Mutating a nanobody against a Spirochaetota glutaredoxin

Target, glutaredoxin from Spirochaetota: MNFADLPFERKIGQKSDRNIVVYALSTCGFCKKAMSFLDEEGFSYSYIHVDKIPLETKNELKKELKEKFNENVAFPFAIFDDQEHLVGFIRPDWERTLGLEKR

Starting nanobody, numbered sequentially along its chain: QVQLVETGGGLVQAGGSLRLSCAASGNISNFLNVGWYRQAPGKQRELVAAITSGGSTYYADSVQGRFTISRDNAKNAVYLQMNSLTPEDTAVYFCNAGRISGYSPGRLENYWGQGTQVTVSS

The two are predicted to dock like this:
Amino acid sequence: MNFADLPFERKIGQKSDRNIVVYALSTCGFCKKAMSFLDEEGFSYSYIHVDKIPLETKNELKKELKEKFNENVAFPFAIFDDQEHLVGFIRPDWERTLGLEKR
Amino acid sequence: QVQLVETGGGLVQAGGSLRLSCAASGNISNFLNVGWYRQAPGKQRELVAAITSGGSTYYADSVQGRFTISRDNAKNAVYLQMNSLTPEDTAVYFCNAGRISGYSPGRLENYWGQGTQVTVSS
Repeated sequence: MNFADLPFERKIGQKSDRNIVVYALSTCGFCKKAMSFLDEEGFSYSYIHVDKIPLETKNELKKELKEKFNENVAFPFAIFDDQEHLVGFIRPDWERTLGLEKR
Repeated sequence: QVQLVETGGGLVQAGGSLRLSCAASGNISNFLNVGWYRQAPGKQRELVAAITSGGSTYYADSVQGRFTISRDNAKNAVYLQMNSLTPEDTAVYFCNAGRISGYSPGRLENYWGQGTQVTVSS
């Protein structure tokens, strides 16, 4: 599939040095919490609400994500720098991945 | 495949105004954001302003209230109106645009123009 044709949206913050892509459902509470966390921390990121695309496209997308990351797809599904991924919103995991673990 | 070309740079006196233009050679309908960075001699490149496909804008604190970003989708162009310029705005200004890669679900591809010099004299 051509990912550039999917209806991604962008949020811009002062921290634009990471490539963050979030696959979400528009009604998902953990998806909203994850993106609110990114907003509060000032990260730029791209996101898509996969419940708003055609079912065939959603199924193909989930298959490609599963193949690339060797992971069953659940939401939020976040990709960092085209390499790391996290499934669900577990704040300590997101903080560690984003280099925010400080005392 | 997409080329960005900046115009509108030049020499201006402090307090003056300039309007930068960025023309894209390809279709930018799937671009998520377009924006402007600048780099002064001896400094790191910094994000100045950006506008998303949804129309949301971002401005660095140093330019808030003086600079205005806008886009014209019919002309495939992005503009930066720069008012109340000071010598500290002297830099090379770069147009930037980003979109998700067509072949990777996690990659944001960035496109850059060649830059245009803005020099503000006292």

All structures and binding effects here are model predictions, so experiments might show something different.

The first step applies Y58S+I100D to the starting design, our initial template. In the binder, Tyr58 of CDR2 rests on target Ile12 and Gly13, and Ile100 of CDR3 on target Phe3, Phe8 and Val21. The predicted interface is far worse than the template's. No reliable pose emerges, plausibly because one mutation removes an aromatic contact and the other puts a charge against a hydrophobic patch.

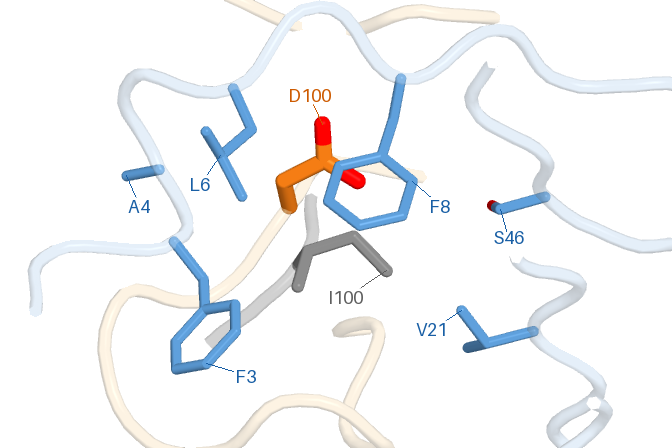
I100D near target Phe3, Phe8 and Val21, with the old side chain gray, the new one orange and target residues blue. The close-ups each come from a single predicted structure, whose polar contacts are dashed; the text counts only contacts that most of the models share.

Next, L32Y+A50P changes CDR1 Leu32, which contacts target Phe8 and Arg10, and CDR2 Ala50, which contacts target Ile12. With this pair, predicted affinity falls steeply. Tyr32 adds a hydrogen bond to target Ser46, but Pro50 only grazes Ile12, and binder Thr52 and Tyr58 lose their hold on it. Proline may distort the CDR2 strand.

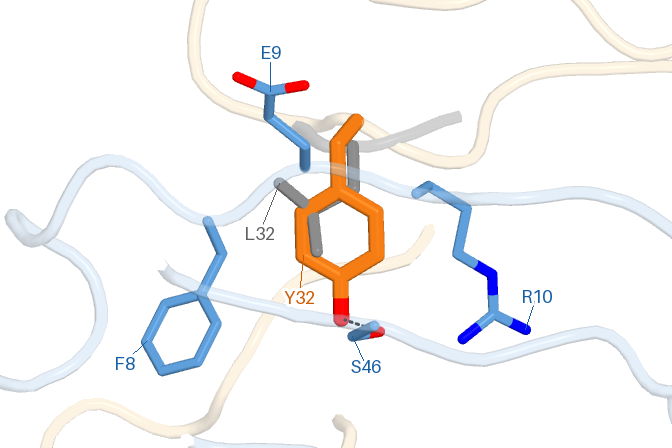
L32Y beside target Phe8, Arg10 and Ser46.

L32Q alone puts a polar side chain in place of the leucine against target Phe8 and Arg10. This variant is expected to bind about as well as the template, which stays. Gln32 keeps only Phe8, while binder Ile100 gains target Ser46. The position apparently need not be strictly hydrophobic.

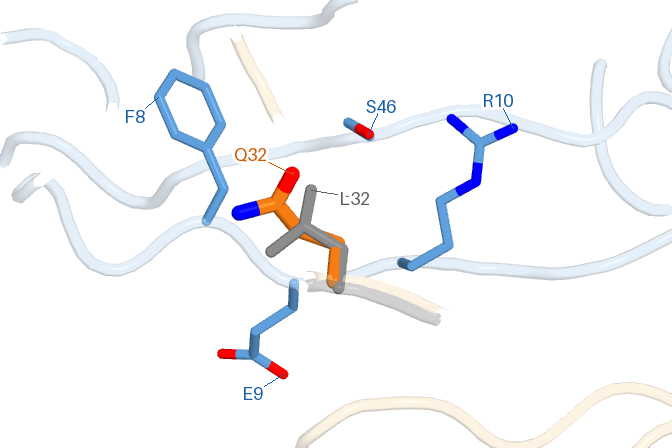
L32Q with target Phe8 and Arg10.

G102W replaces a CDR3 glycine whose backbone hydrogen-bonds to that of target Phe3. Its predicted affinity comes out behind the template's. Trp102 keeps the bond and adds contacts with target Asn2 and Ala4, so the contacts do not explain the loss. The loop may need glycine's conformational freedom.

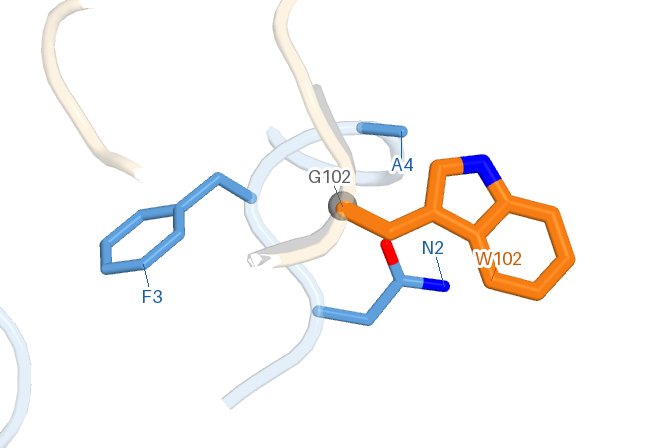
G102W alongside target Asn2, Phe3 and Ala4.

L32V+I100F alters two binder residues that share target Phe8, with Leu32 also touching Arg10 and Ile100 touching Phe3 and Val21. Modelled binding appears diminished. Val32 retains only Arg10, and Phe100 trades Phe3 for target Ser46. The shorter valine may leave Phe8 less covered, though either mutation could be responsible.

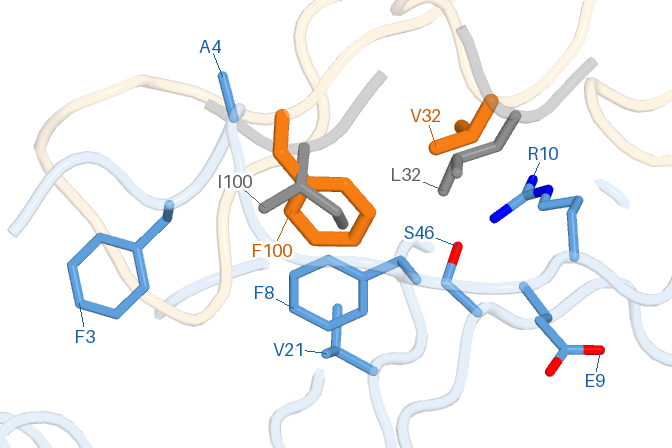
L32V+I100F around target Phe8, Arg10, Val21 and Ser46.

R107M+L108G changes two CDR3 neighbors. Arg107 forms a salt bridge with target Asp82, while Leu108 brushes target Arg10, Asn19 and Ser46. The pair is predicted to make binding much weaker. The variant has no dependable pose. Methionine cannot form the salt bridge, and glycine may loosen the loop.

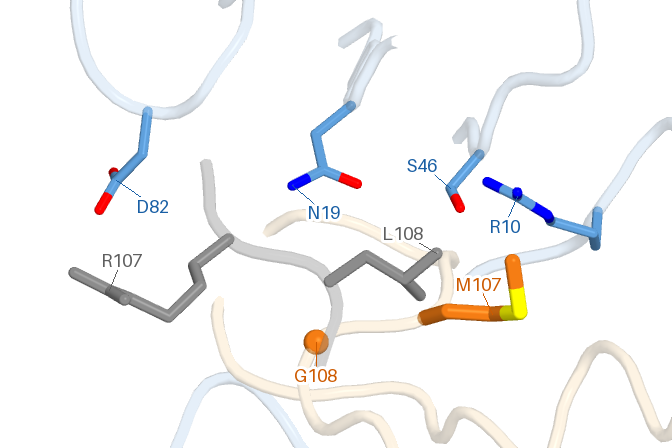
R107M+L108G laid onto the template's pose, near target Arg10, Asn19 and Asp82.

N33S+I100F shortens CDR1 Asn33, which lies against target Arg10, and enlarges Ile100 on the Phe3, Phe8 and Val21 patch. The predicted interface is roughly as good as that of the template, which is retained. Ser33 only skims Arg10 and Ile12, Phe100 again reaches target Ser46, and binder Gly102 loses its bond to Phe3. The patch seems to have room for a ring.

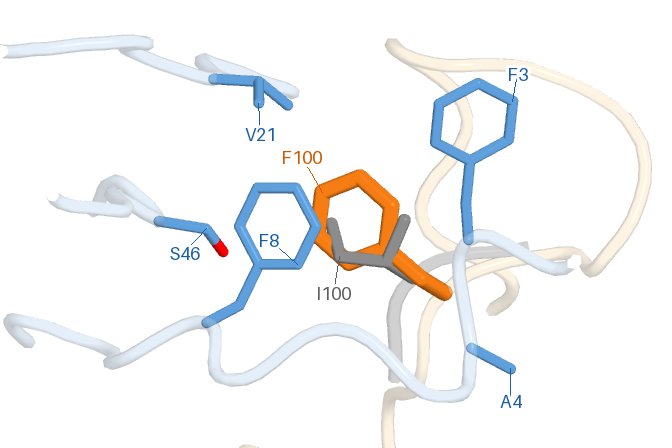
I100F among target Phe3, Phe8, Val21 and Ser46.

S101M+S104Y enlarges two CDR3 serines. Ser101 lightly touches target Phe3 and Ala4, and Ser104 hydrogen-bonds to target Asp82. With these mutations, affinity is expected to drop. Neither new side chain packs firmly and the bond is lost, although binder Tyr103 gains target Met1 and Asn2. Tyrosine may be too long to place its hydroxyl where serine did.

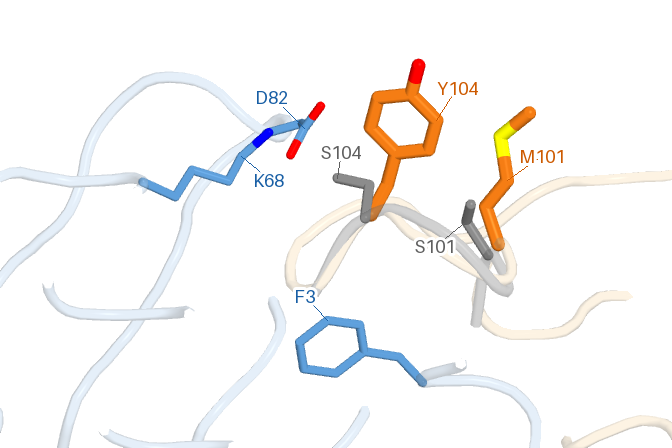
S101M+S104Y near target Phe3, Lys68 and Asp82.

I100F+S104N changes the binder's isoleucine on target Phe3, Phe8 and Val21 together with its serine bonded to Asp82. This variant is predicted to bind more tightly, and it becomes the template. Phe100 packs against Phe8, Val21 and Ser46, and Asn104 preserves the hydrogen bond. Binder Arg107 and Leu108 gain target Asn19 and Arg10 respectively, while binder Pro105 loses its packing against Tyr23. The loop may sit better overall, but neither mutation is tested alone.

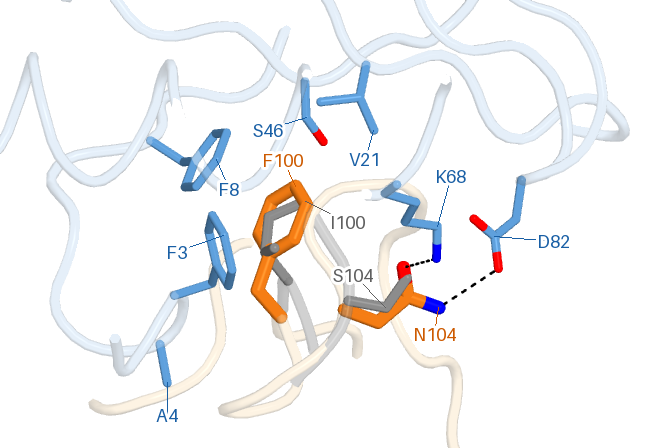
I100F+S104N with target Phe8, Val21, Ser46 and Asp82.

T57I+Y103D involves CDR2 Thr57, which has no lasting target contact, and CDR3 Tyr103, which just grazes target Phe3. Predicted affinity comes out ahead, so both mutations join the template. The new residues make no more contact than the old, though binder Asn33 now packs against target Ile12. The contacts say little about why, and the effect may be indirect.

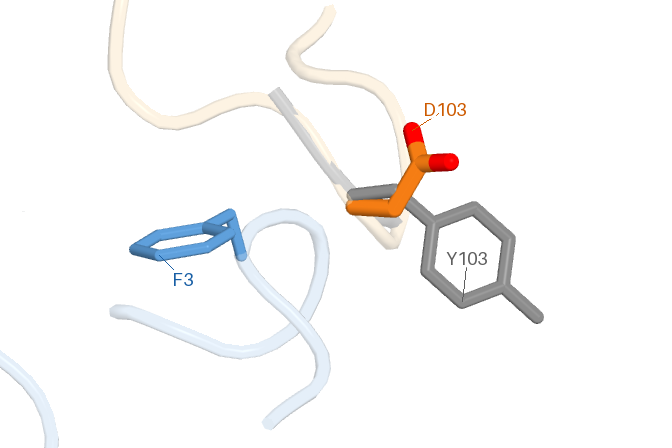
Y103D next to target Phe3.

F100D+L108P replaces binder Phe100, which in this template touches target Phe3, Phe8, Val21 and Ser46, and Leu108, which lies on Arg10 and bonds through its backbone to Asn19. Modelled binding appears greatly reduced. Asp100 hardly engages the patch, Pro108 merely packs against Asn19, and the hydrogen bonds to target Asp82 and Tyr23 disappear. As in the first step, aspartate probably suits this nonpolar site poorly, and proline may also reshape the loop.

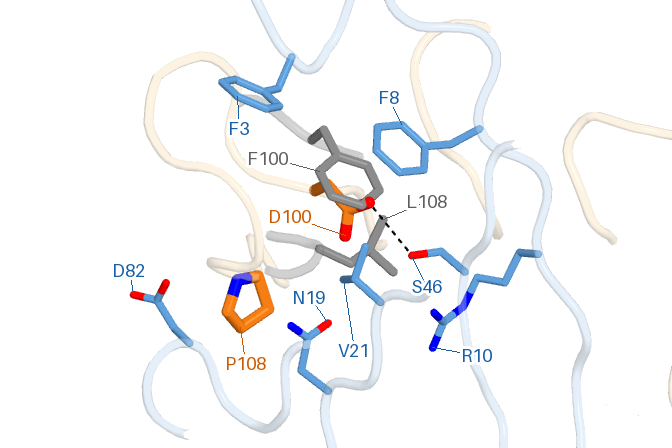
F100D+L108P near target Phe8, Arg10, Asn19 and Val21.

N33Y+G102L adds bulk at binder Asn33, which contacts target Arg10 and Ile12, and at Gly102, the backbone partner of target Phe3. The pair is expected to weaken binding sharply. Tyr33 keeps only Arg10, Leu102 loses the backbone bond, and the neighboring one between binder Ser101 and target Ala4 goes too. Crowding may push CDR3 off the target's N-terminal segment.

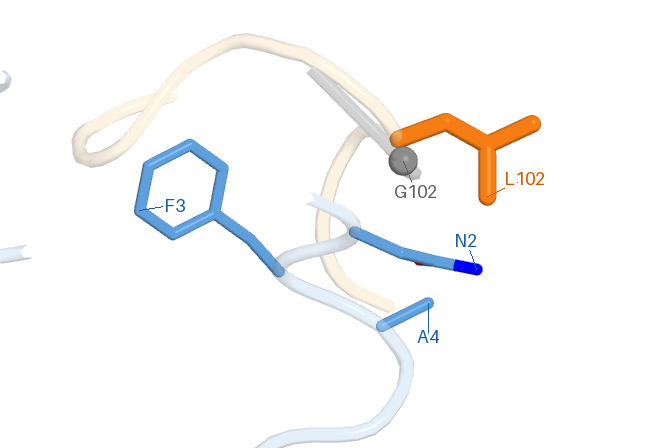
G102L beside target Asn2, Phe3 and Ala4.

F100Y+P105R adds a hydroxyl to the binder's ring on target Phe8 and Val21. It also replaces CDR3 Pro105, which nestles against target Phe3, Leu65 and Lys68 and bonds through its backbone to Tyr23. The predicted interface is much poorer than the template's. No convincing pose is found. Arginine likely fits badly in proline's largely nonpolar niche beside a lysine, and the hydroxyl may be costly to bury.

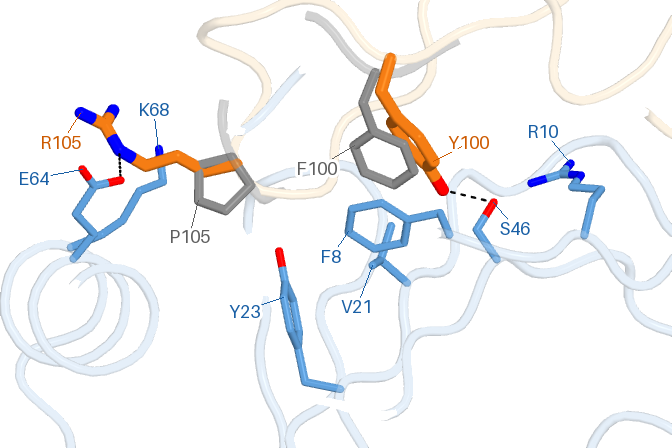
F100Y+P105R with target Phe8, Val21, Tyr23 and Lys68.

L32I+L108I swaps two binder leucines for their isomer. Leu32 now touches only target Phe8, while Leu108 contacts Arg10 and bonds to Asn19. With both swaps, computed affinity falls. Ile32 gains Arg10, but Ile108 loses both that contact and the hydrogen bond, and binder Ser101 loses its bond to target Ala4. Branching nearer the backbone may shift the loops.

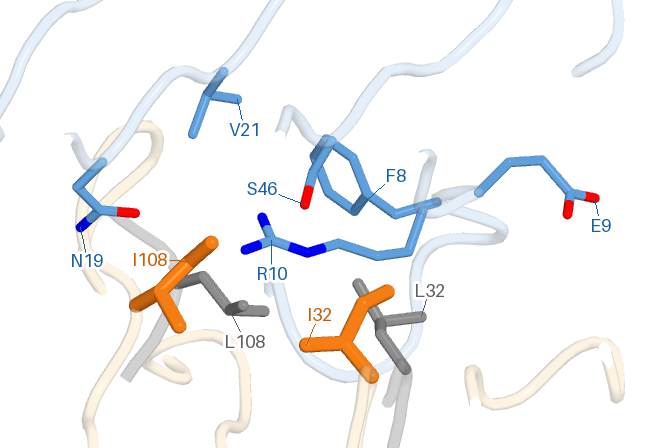
L32I+L108I around target Phe8, Arg10 and Asn19.

E109K reverses the charge of a CDR3 residue with no stable target contact. The variant is predicted to bind more strongly, and it becomes the template. Lys109 makes no stable contact either, so direct interactions cannot explain the gain. Longer-range electrostatics or an effect on loop shape are possibilities.

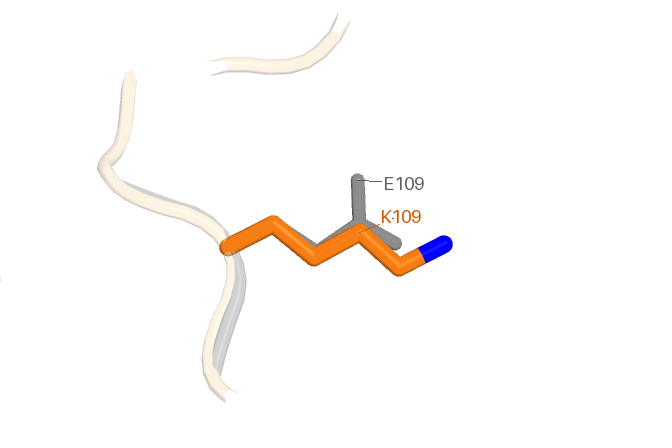
E109K, with no target residue close enough to be drawn.

G102L, this time alone, replaces the binder glycine paired with the backbone of target Phe3. Its predicted affinity trails the template's. Leu102 keeps the hydrogen bond and adds a contact with target Asn2. Tryptophan behaved similarly, which suggests that a large side chain here strains the loop even when the bond survives.

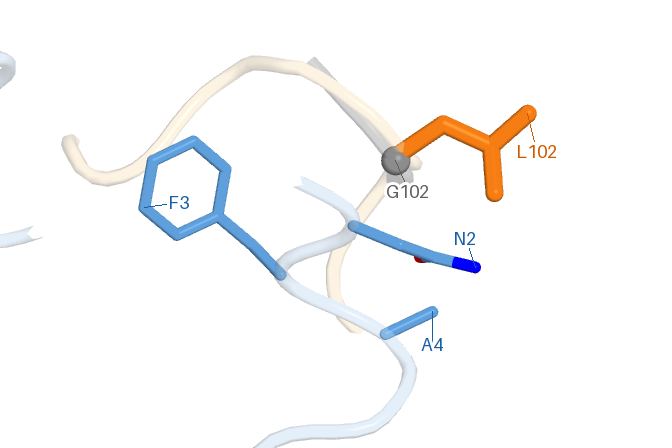
G102L against target Asn2, Phe3 and Ala4.

The best design carries T57I+I100F+Y103D+S104N+E109K. It has a confidently modelled interface and is predicted to bind far better than the starting nanobody.

Final sequence: QVQLVETGGGLVQAGGSLRLSCAASGNISNFLNVGWYRQAPGKQRELVAAITSGGSIYYADSVQGRFTISRDNAKNAVYLQMNSLTPEDTAVYFCNAGRFSGDNPGRLKNYWGQGTQVTVSS

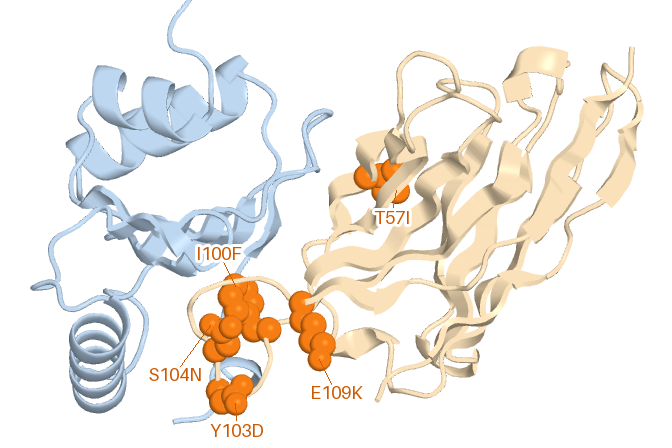
The whole final complex, with the target pale blue, the binder pale orange and side chains that differ from the start as orange spheres.

For this target, the predictions favor an interface carried mainly by CDR3. Binder position 100 suits a hydrophobic side chain against target Phe8 and Val21, with phenylalanine in the best design. Gly102 and Ser101 pair with the backbone of target Phe3 and Ala4, and Pro105 fills the niche by Phe3, Leu65 and Lys68. Target Asp82 is best met by a small hydrogen-bonding residue at 104 and arginine at 107, while Leu108 engages target Arg10 and Asn19. Binder Asn33, Ala50, Thr52 and Tyr58 support the interface around target Ile12, and position 32 accepts leucine or glutamine against Phe8.

Away from firm contacts, the predictions favor lysine at 109 and the Ile57 and Asp103 pair. They most clearly disfavor bulk at 102. Variants with aspartate at 100, proline at 50, tyrosine at 33 or 104, or a replacement for Tyr58, Pro105, Arg107 or Leu108 also fare worse, although each of those mutations comes with a partner that may share the blame.